# Reading a minibinder's interface, mutation by mutation

The target is a xylose isomerase-like TIM barrel domain-containing protein from Alphaproteobacteria. The site is a patch of helices and neighboring loops, where alanines and other nonpolar side chains lie among polar and charged ones.

Target sequence, which may be one domain of the protein: MISVSHMTALNAEPERMVDAAARGGFEGVGLRIFPPRHAPDQYPVTGDWPRIRSLRARAEDQGIRIFEAESFGIGADFKRDDFARALEAAAALNAGVIVSAGIDDDLGRLAENYGWLAEASASHGIRMAMEFMPYRGMKTLAAALSVHAKVNHPNARLLIDAVHLSRSGAGIADLVAMPDRSIIGHFHICDAPAAIPETEAEKMVESREARLYPGQGGLPLRDMLALLPKDCSVSLEAPHRDQQDWSVEDRIAAAGQVTLDFLRTTDLAAQ

Starting binder, 69 residues long: SEEEVEKKFYEYYDKIVKLLREGKPKEALKILDEAIKDPDLDEDYKRLFRKHKKVAEKMAKEQEEEENS

Backbone model:
């Protein structure tokens, strides 16, 4: 499954993002259906059942799947009822994976809440993918492995984002040395310059606004892809630094051309 | 304490990964054996290190095969 995440063109209304992803040649699309606290009104899809049905039909009519559901990030303010409602929306959209950033700084509490979410997601047939990032909560691969061990649930998989892996101080040798790479369940492919920004604030801005498409930067993406398990899904998450003024359609068309050509020449996802 | 157990996990993990990065899987295995036997680590971490030991054993075997080829 090769999809494009909503963050790649976050200013797109969900319907527009579905259409752009289909025309860009992606097999799937990620949609923000559960808005984060800093943007609580962004795309109120959860609870809007007519819109949910229309979005699913729109994707199916174009031969793509709304595969990735965003943003199931777990913070200190986690509420089971809110996540349960968002999971119902994700299931109705036919999602295959939820993206769940580990935002809570209390990693013991985070692991407890991931345990609940892993089981709730599994009851819908949806994979839970836990994401670490260098500037919030679960900040490193080591922290993600610690949390994964505590969660101890077959539906608790890791999300590896190529930029977050690099900016948290990990690389190919760290992936090779993982205790069990089969726990990786979703990969956010994106590129960036080889040089790592110095501060957490710079890393956050880079990840949200200034990524590159695969092959345009200096990250060892082909080596990362070669280390993924066969059942790992792949999504482009690349809000491009040079295309902020481009239309959604032009951005996703360029994203599709570059990314799908990169993946085709890597001979990775078929295996 | 839970915080103290977590600190021990990171201390072991960082040593193990550093040795594997340096191509020293046999030295990593000594640290892994110590971690698995450590009464201060909980079973969740020991289970992870048992999986980690299999990876280090494979790396050590591949290194010996290269030296003998």
């Amino acid at each position: 499954m090769i999809s494009v995440s909503h963050m790649t063109a976050l200013n797109a209304e969900p319907e527009r993002m579905v259409d752009a992803a289909a025309r860009g040649g992606f097999e799937g699309v990620g949609l923000r259906i559960f808005p984060p606290r800093h943007a609580p009104d962004q795309y109120p899809v959860t609870g809007d059942w007519p819109r949910i049905r229309s979005l699913r039909a729109r994707a199916e009519d174009q031969g793509i799947r709304i595969f990735e559901a965003e943003s199931f990030g777990i913070g200190a303010d986690f509420k089971r009822d809110d996540f349960a409602r968002a999971l119902e929306a994700a299931a109705a959209l036919n999602a295959g994976v939820i993206v769940s950033a580990g935002i809570d700084d209390d990693l013991g509490r985070l692991a407890e809440n991931y345990g609940w979410l892993a089981e709730a997601s599994a009851s819908h047939g949806i994979r839970m993918a836990m994401e670490f990032m260098p500037y919030r909560g679960m900040k490193t691969l080591a922290a993600a492995l610690s949390v994964h061990a505590k969660v101890n649930h077959p539906n608790a998989r890791l999300l590896i984002d190529a930029v977050h892996l690099s900016r948290s101080g990990a690389g190919i040798a760290d992936l090779v040395a993982m205790p069990d790479r089969s726990i990786i369940g979703h990969f956010h492919i994106c590129d960036a310059p080889a040089a790592i920004p110095e501060t957490e604030a710079e890393k956050m801005v880079e990840s949200r606004e200034a990524r590159l498409y695969p092959g345009q930067g200096g990250l060892p993406l082909r080596d990362m892809l070669a280390l993924l398990p066969k059942d790992c899904s792949v999504s482009l998450e690349a809000p491009h630094r040079d295309q902020q003024d481009w239309s959604v359609e032009d951005r996703i068309a360029a994203a599709g051309q570059v990314t799908l050509d990169f993946l085709r020449t890597t001979d990775l996802a078929a295996q | 304490s839970e915080e103290e157990v977590e600190k021990k996990f990171y201390e072991y993990y960082d040593k193990i990964v550093k040795l594997l990065r340096e191509g020293k899987p046999k030295e990593a295995l000594k640290i892994l054996d110590e971690a698995i036997k450590d009464p201060d680590l909980d079973e969740d971490y020991k289970r992870l290190f048992r999986k980690h030991k299999k990876v280090a054993e494979k790396m050590a075997k591949e290194q010996e095969e290269e030296e003998n080829s």

The binder approaches with its first and third helices, mainly facing target residues from Ala142 to Asn152 and from Ala173 to Asp180. All structures and binding effects here are computed, and none has been checked by experiment. Each variant is made from the best design so far, called the baseline, and compared with it.

## R21N

What does R21N do to the binder's affinity for the target? It is predicted to lower it sharply. Arg21, on the binder's first helix, rests against target Ala173 and forms a salt bridge with target Asp174. With asparagine, the binder has no reliable modeled placement. A short, neutral amide cannot form that salt bridge, which may explain the loss. The starting design remains the baseline.

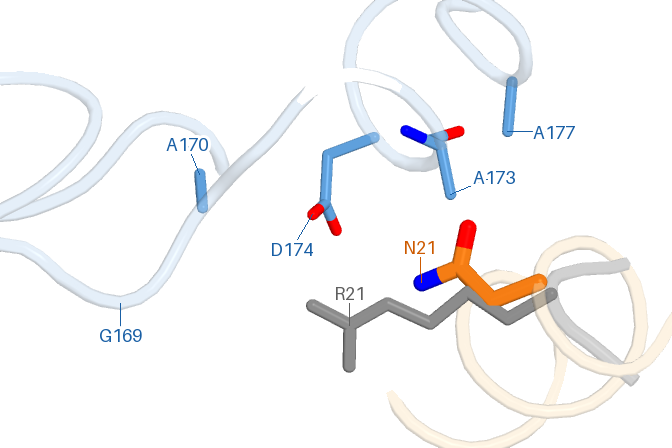
R21N, overlaid on the baseline's pose, with the old side chain in gray, the new one in orange, and target residues including Ala173, Asp174 and Ala177 in blue. Throughout, dashed lines are the polar contacts of just the one model drawn; the description keeps to bonds found in a majority of the models.

## F9Y

Which direction does affinity move with F9Y? Steeply downward, according to the prediction. Phe9, on the binder's first helix, lies against target Ser146. Tyrosine adds only a hydroxyl, yet the variant's position on the target becomes uncertain. Burying a polar group can be costly, though there are no dependable new contacts to confirm that reading. Phe9 stays.

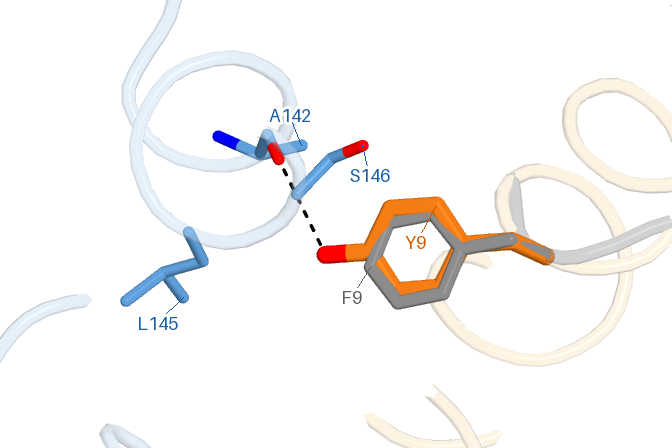
F9Y beside target Ala142, Leu145 and Ser146.

## D14N

Would D14N make the binder better? Probably, yes: predicted binding improves greatly. Neither aspartate nor asparagine at this first-helix position keeps a lasting contact with the target, although the neighboring binder Tyr13 now reaches target Pro179. Removing a negative charge might settle the helix or ease its approach to a site bearing aspartates, but the contacts do not establish a cause. D14N joins the baseline.

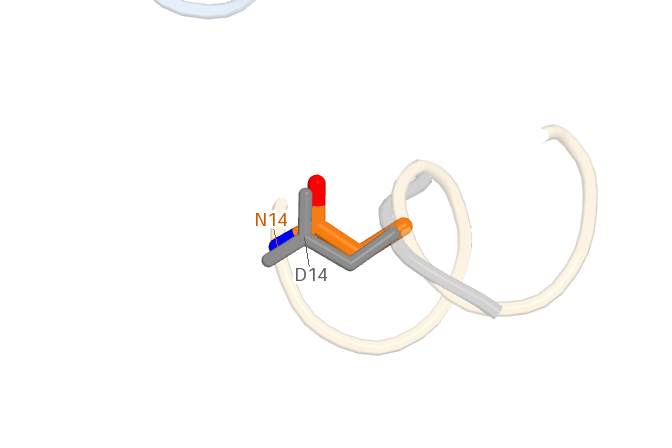
D14N, with no target residue near enough to be drawn.

## F9Y on the D14N background

Would you expect F9Y to loosen the binder's hold now that Asn14 is present? Yes, the modeled hold loosens a great deal. Tyr9 keeps phenylalanine's contact with target Ser146 and adds a hydrogen bond to the backbone of target Ala142. Elsewhere, binder Val55 meets target Ala177, while binder Tyr13 and Asp44 lose their packing against target Pro179 and Lys150, respectively.

Tyrosine thus fares badly on both backgrounds, which suggests that accommodating its hydroxyl costs more than a hydrogen bond repays. The baseline keeps Phe9.

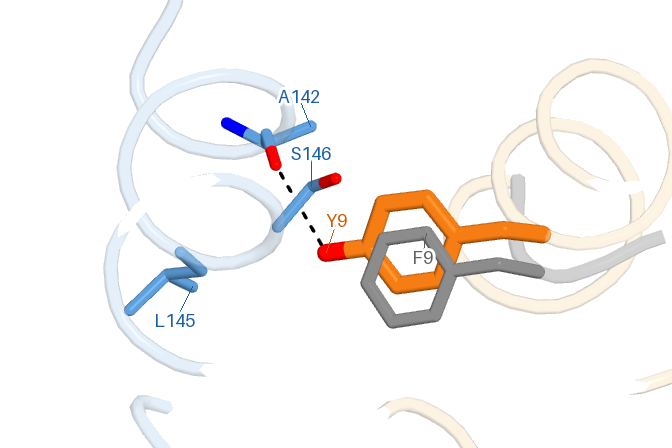
F9Y on the D14N background, with target Ala142, Leu145 and Ser146.

## E6F

Up, down, or flat: where does binding go after E6F? Down, in the prediction. Glu6, on the binder's first helix, only grazes target Leu107 and Ser146, whereas phenylalanine settles against both. Meanwhile, binder Tyr45 loses its hydrogen bond to that same serine. The ring may be gaining its packing at the expense of a useful polar interaction, and Glu6 is retained.

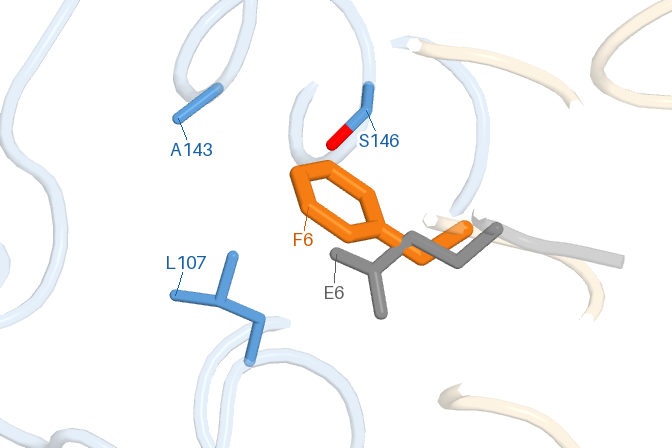
E6F near target Leu107, Ala143 and Ser146.

## R21K

Is R21K affinity-enhancing, affinity-reducing, or neutral? It is computed to be strongly affinity-reducing. The binder's arginine engages target Ala173 and Asp174, while the lysine variant yields no trustworthy arrangement of the complex. Since lysine is also positive, charge alone appears insufficient. Arginine's longer reach and flat guanidinium group, which suits hydrogen bonding to a carboxylate, probably matter too. Arg21 remains.

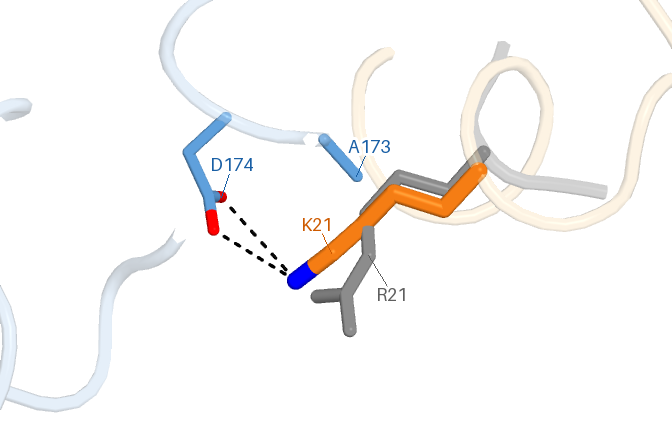
R21K with target Ala173 and Asp174.

## M59F

What does M59F do to affinity? It raises the predicted affinity. Met59, on the binder's third helix, touches target Val176, and phenylalanine keeps that partner. Binder Lys51 stops packing against target Pro179, but the variant comes out ahead anyway. A broad, rigid ring plausibly covers the valine better than a flexible methionine does. The baseline becomes D14N/M59F.

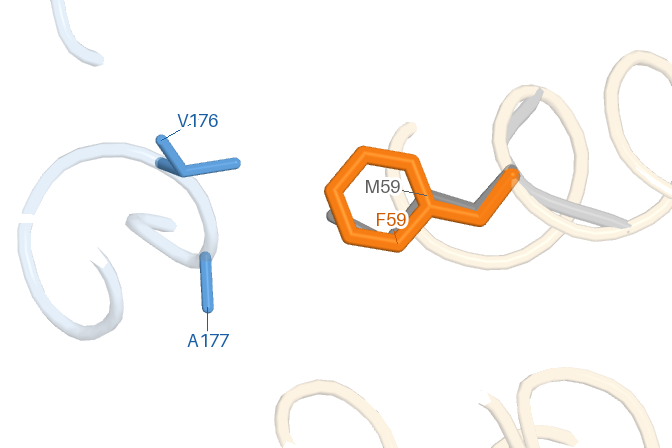
M59F next to target Val176 and Ala177.

## L48V

Which way does affinity move with L48V? Downward, by a large predicted margin. Leu48, on the binder's third helix, nestles among target Leu145, Ala149 and Pro179, bridging the two stretches of the site. The valine variant cannot be placed with confidence. Valine is shorter and less favorable in a helix, so it may both underfill this space and unsettle the backbone. Leu48 is kept.

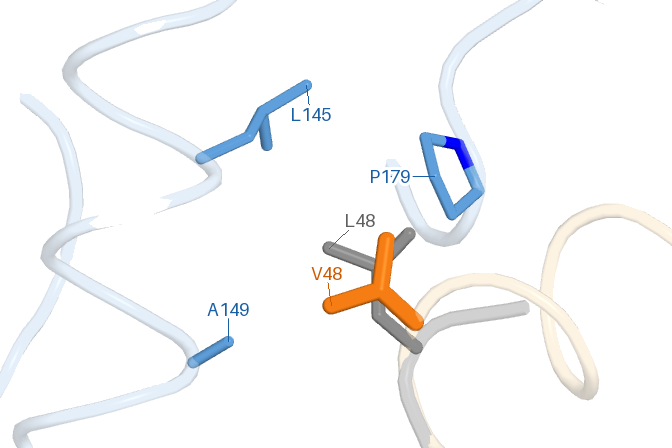
L48V, overlaid on the baseline's pose, with target Leu145, Ala149 and Pro179.

## F59L

Would F59L make the binder better? Probably not; its modeled binding looks much worse. Binder Phe59 leans on target Val176, but leucine has no consistent contact with the target. Both methionine and phenylalanine reach the valine, so this position seems to need length as well as nonpolar character. Phe59 stays in the baseline.

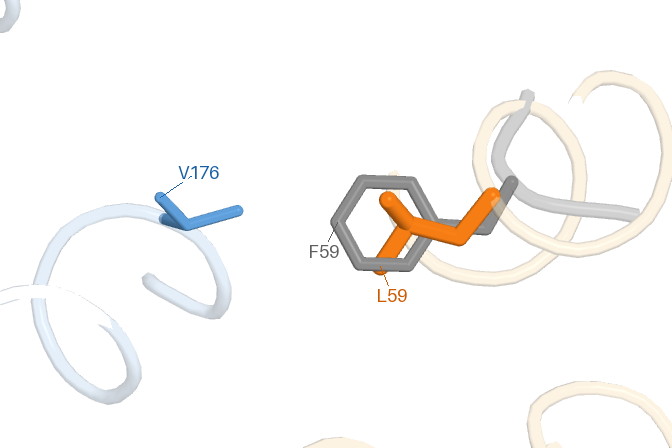
F59L with target Val176.

## H52Q

Would you expect H52Q to loosen the binder's hold? No, it is predicted to tighten it. At this third-helix position, histidine and glutamine both hydrogen-bond to the backbone of target Ala177 and lie against target Pro179. Binder Lys51 regains its packing on that proline, while binder Asp44 and Arg47 lose theirs on target Lys150 and Asn152, respectively.

The flexible amide may make the hydrogen bond more comfortably, but these contacts do not clearly account for the gain. The baseline is now D14N/H52Q/M59F.

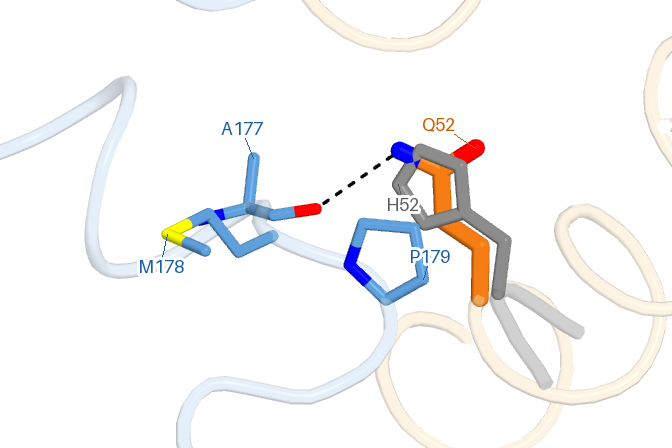
H52Q alongside target Ala177, Met178 and Pro179.

## Q52W

Does binding go up, go down, or stay flat after Q52W? It stays about flat in the prediction. Tryptophan, whose ring nitrogen can donate a hydrogen bond, preserves glutamine's bond to the target's Ala177 backbone and its contact with Pro179. Binder Asp44 and Arg47 recover their packing on target Lys150 and Asn152, while binder Val17 and Lys51 lose theirs on target Ala177 and Pro179.

The position evidently has room for very different sizes, and the surrounding changes may offset each other. The baseline keeps Gln52.

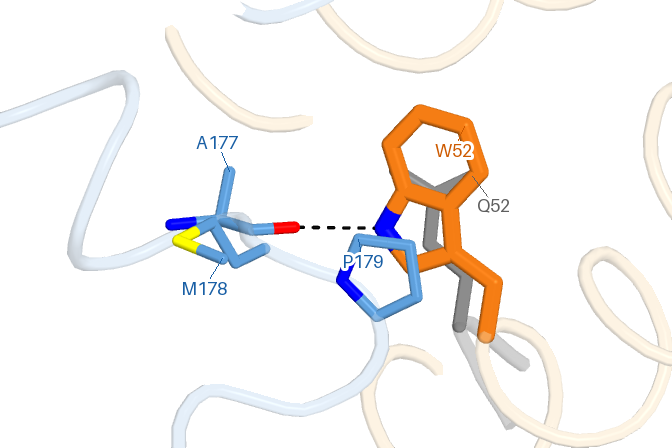
Q52W alongside target Ala177, Met178 and Pro179.

## E2D

Would you class E2D as affinity-enhancing, affinity-reducing, or neutral? It is predicted to be neutral. Near the start of the binder's first helix, neither glutamate nor aspartate holds on to the target. Binder Asp44 picks up packing against target Lys150, with no evident benefit. Shortening a side chain outside the interface while keeping its charge would be expected to matter little, and the mutation is not carried forward.

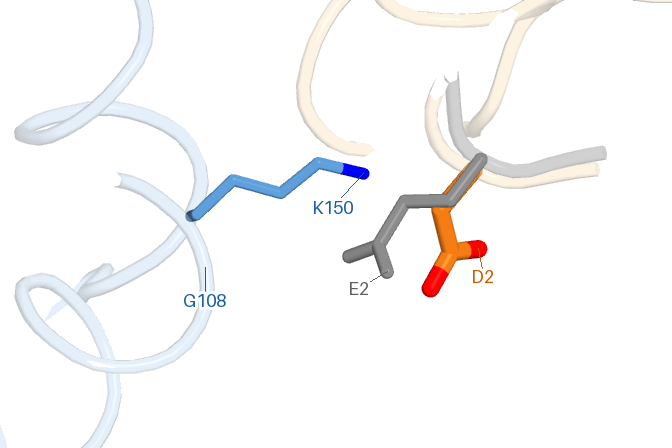
E2D with target Gly108 and Lys150.

## Y10L

What does Y10L do to affinity? Nothing meaningful; computed affinity holds steady. Tyr10, on the binder's first helix, covers target Ala142 and Ala143, whereas leucine touches only Ala142. Binder Glu6 gains contact with target Leu107, and binder Asp44 forms a salt bridge with target Lys150. Either these additions compensate, or the ring's extra coverage is worth little. The baseline retains Tyr10.

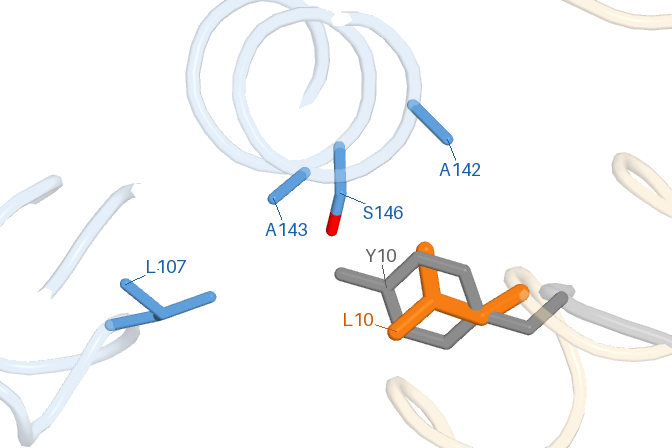
Y10L near target Leu107, Ala142, Ala143 and Ser146.

## Y13L

In which direction does Y13L move affinity? Far downward, by the prediction. Tyr13, on the binder's first helix, spans target Ala142, Leu145 and Pro179. With leucine, no convincing bound arrangement emerges. The exchange tolerated at binder position 10 is costly here, probably because the larger aromatic side chain is needed to stretch across the site. Tyr13 stays.

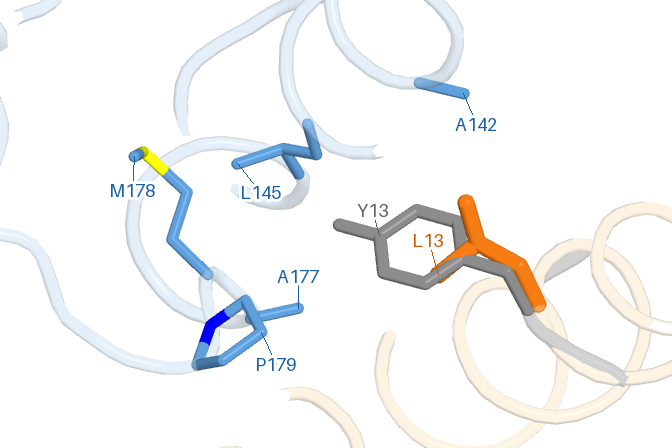
Y13L, overlaid on the baseline's pose, with target residues including Ala142, Leu145 and Pro179.

## R21E

Would R21E make the binder better? Probably not; predicted binding looks far worse. In place of the arginine that meets target Ala173 and pairs with Asp174, the binder now offers a negative charge, and its placement becomes unreliable. Repulsion from the aspartate may contribute. Neutral asparagine and positive lysine also fare badly, however, so the likelier common cause is the loss of arginine's combined shape and charge. Arg21 is kept.

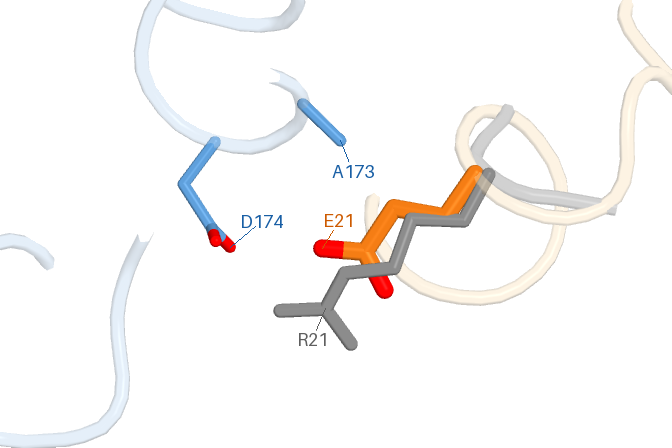
R21E, overlaid on the baseline's pose, with target Ala173 and Asp174.

## V55Y

Would you expect V55Y to loosen the binder's hold? Yes, the predicted hold is much looser. Val55, on the binder's third helix, sits against target Pro179. Tyrosine lies against target Val176 and Ala177 instead, and binder Leu20 loses its own contact with Ala177. The bulky ring seems to leave the proline and crowd a neighbor aside. Val55 remains.

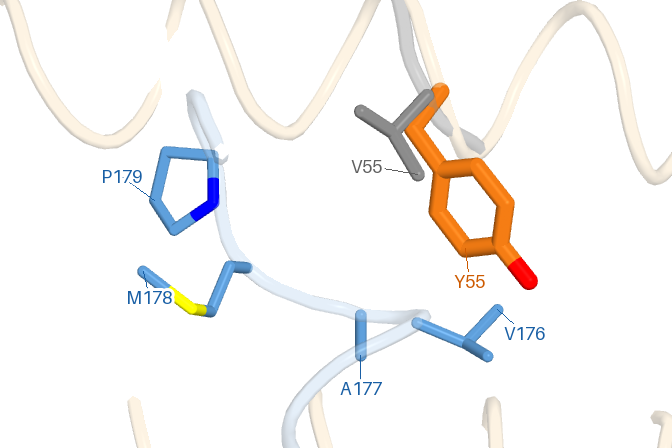
V55Y with target Val176, Ala177, Met178 and Pro179.

## D44S

Up, down, or flat: what happens to binding with D44S? It is essentially flat in the prediction. In the baseline, Asp44 on the binder's third helix simply touches target Ala149, and serine does the same. The starting design's salt bridge from Asp44 to target Lys150 is already absent, which may be why losing the charge matters so little. The baseline is unchanged.

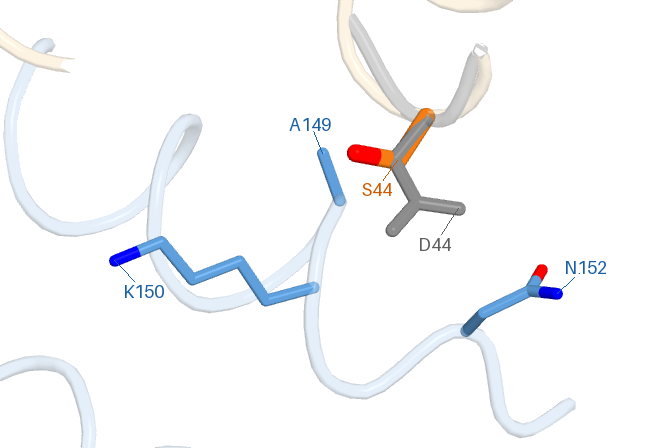
D44S near target Ala149, Lys150 and Asn152.

## What this target wants from a binder

The best design overall is D14N/H52Q/M59F. It is predicted to bind far better than the starting design, and its interface is modeled with confidence.

Final sequence: SEEEVEKKFYEYYNKIVKLLREGKPKEALKILDEAIKDPDLDEDYKRLFRKQKKVAEKFAKEQEEEENS

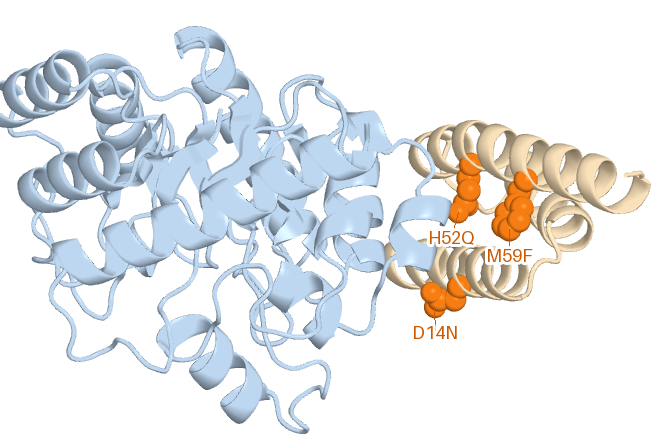
The whole final complex, with the target in pale blue, the binder in pale orange, and the side chains of D14N/H52Q/M59F as orange spheres.

On the binder's first helix, the predictions favor arginine at position 21 to pair with target Asp174, a large aromatic like Tyr13 to span target Ala142, Leu145 and Pro179, and phenylalanine at position 9 against target Ser146. They also prefer asparagine to aspartate at position 14, although it has no lasting partner on the target.

On the third helix, they favor Leu48 against target Leu145 and Pro179, a compact Val55 on that proline, and a far-reaching nonpolar side chain at position 59, where phenylalanine does best of those tried. At position 52, glutamine improves on histidine and tryptophan roughly matches glutamine, all of them hydrogen-bonding to the target's Ala177 backbone. Binder positions 2, 10 and 44 tolerate the substitutions tried.

The predictions argue against replacing binder Arg21, even with lysine, against shrinking positions 13, 48 or 59, against a hydroxyl on the ring at position 9, and against bulky rings at positions 6 or 55. An added hydrogen bond or packing contact is no guarantee of better predicted binding, so each needs to be weighed against what the neighboring residues lose.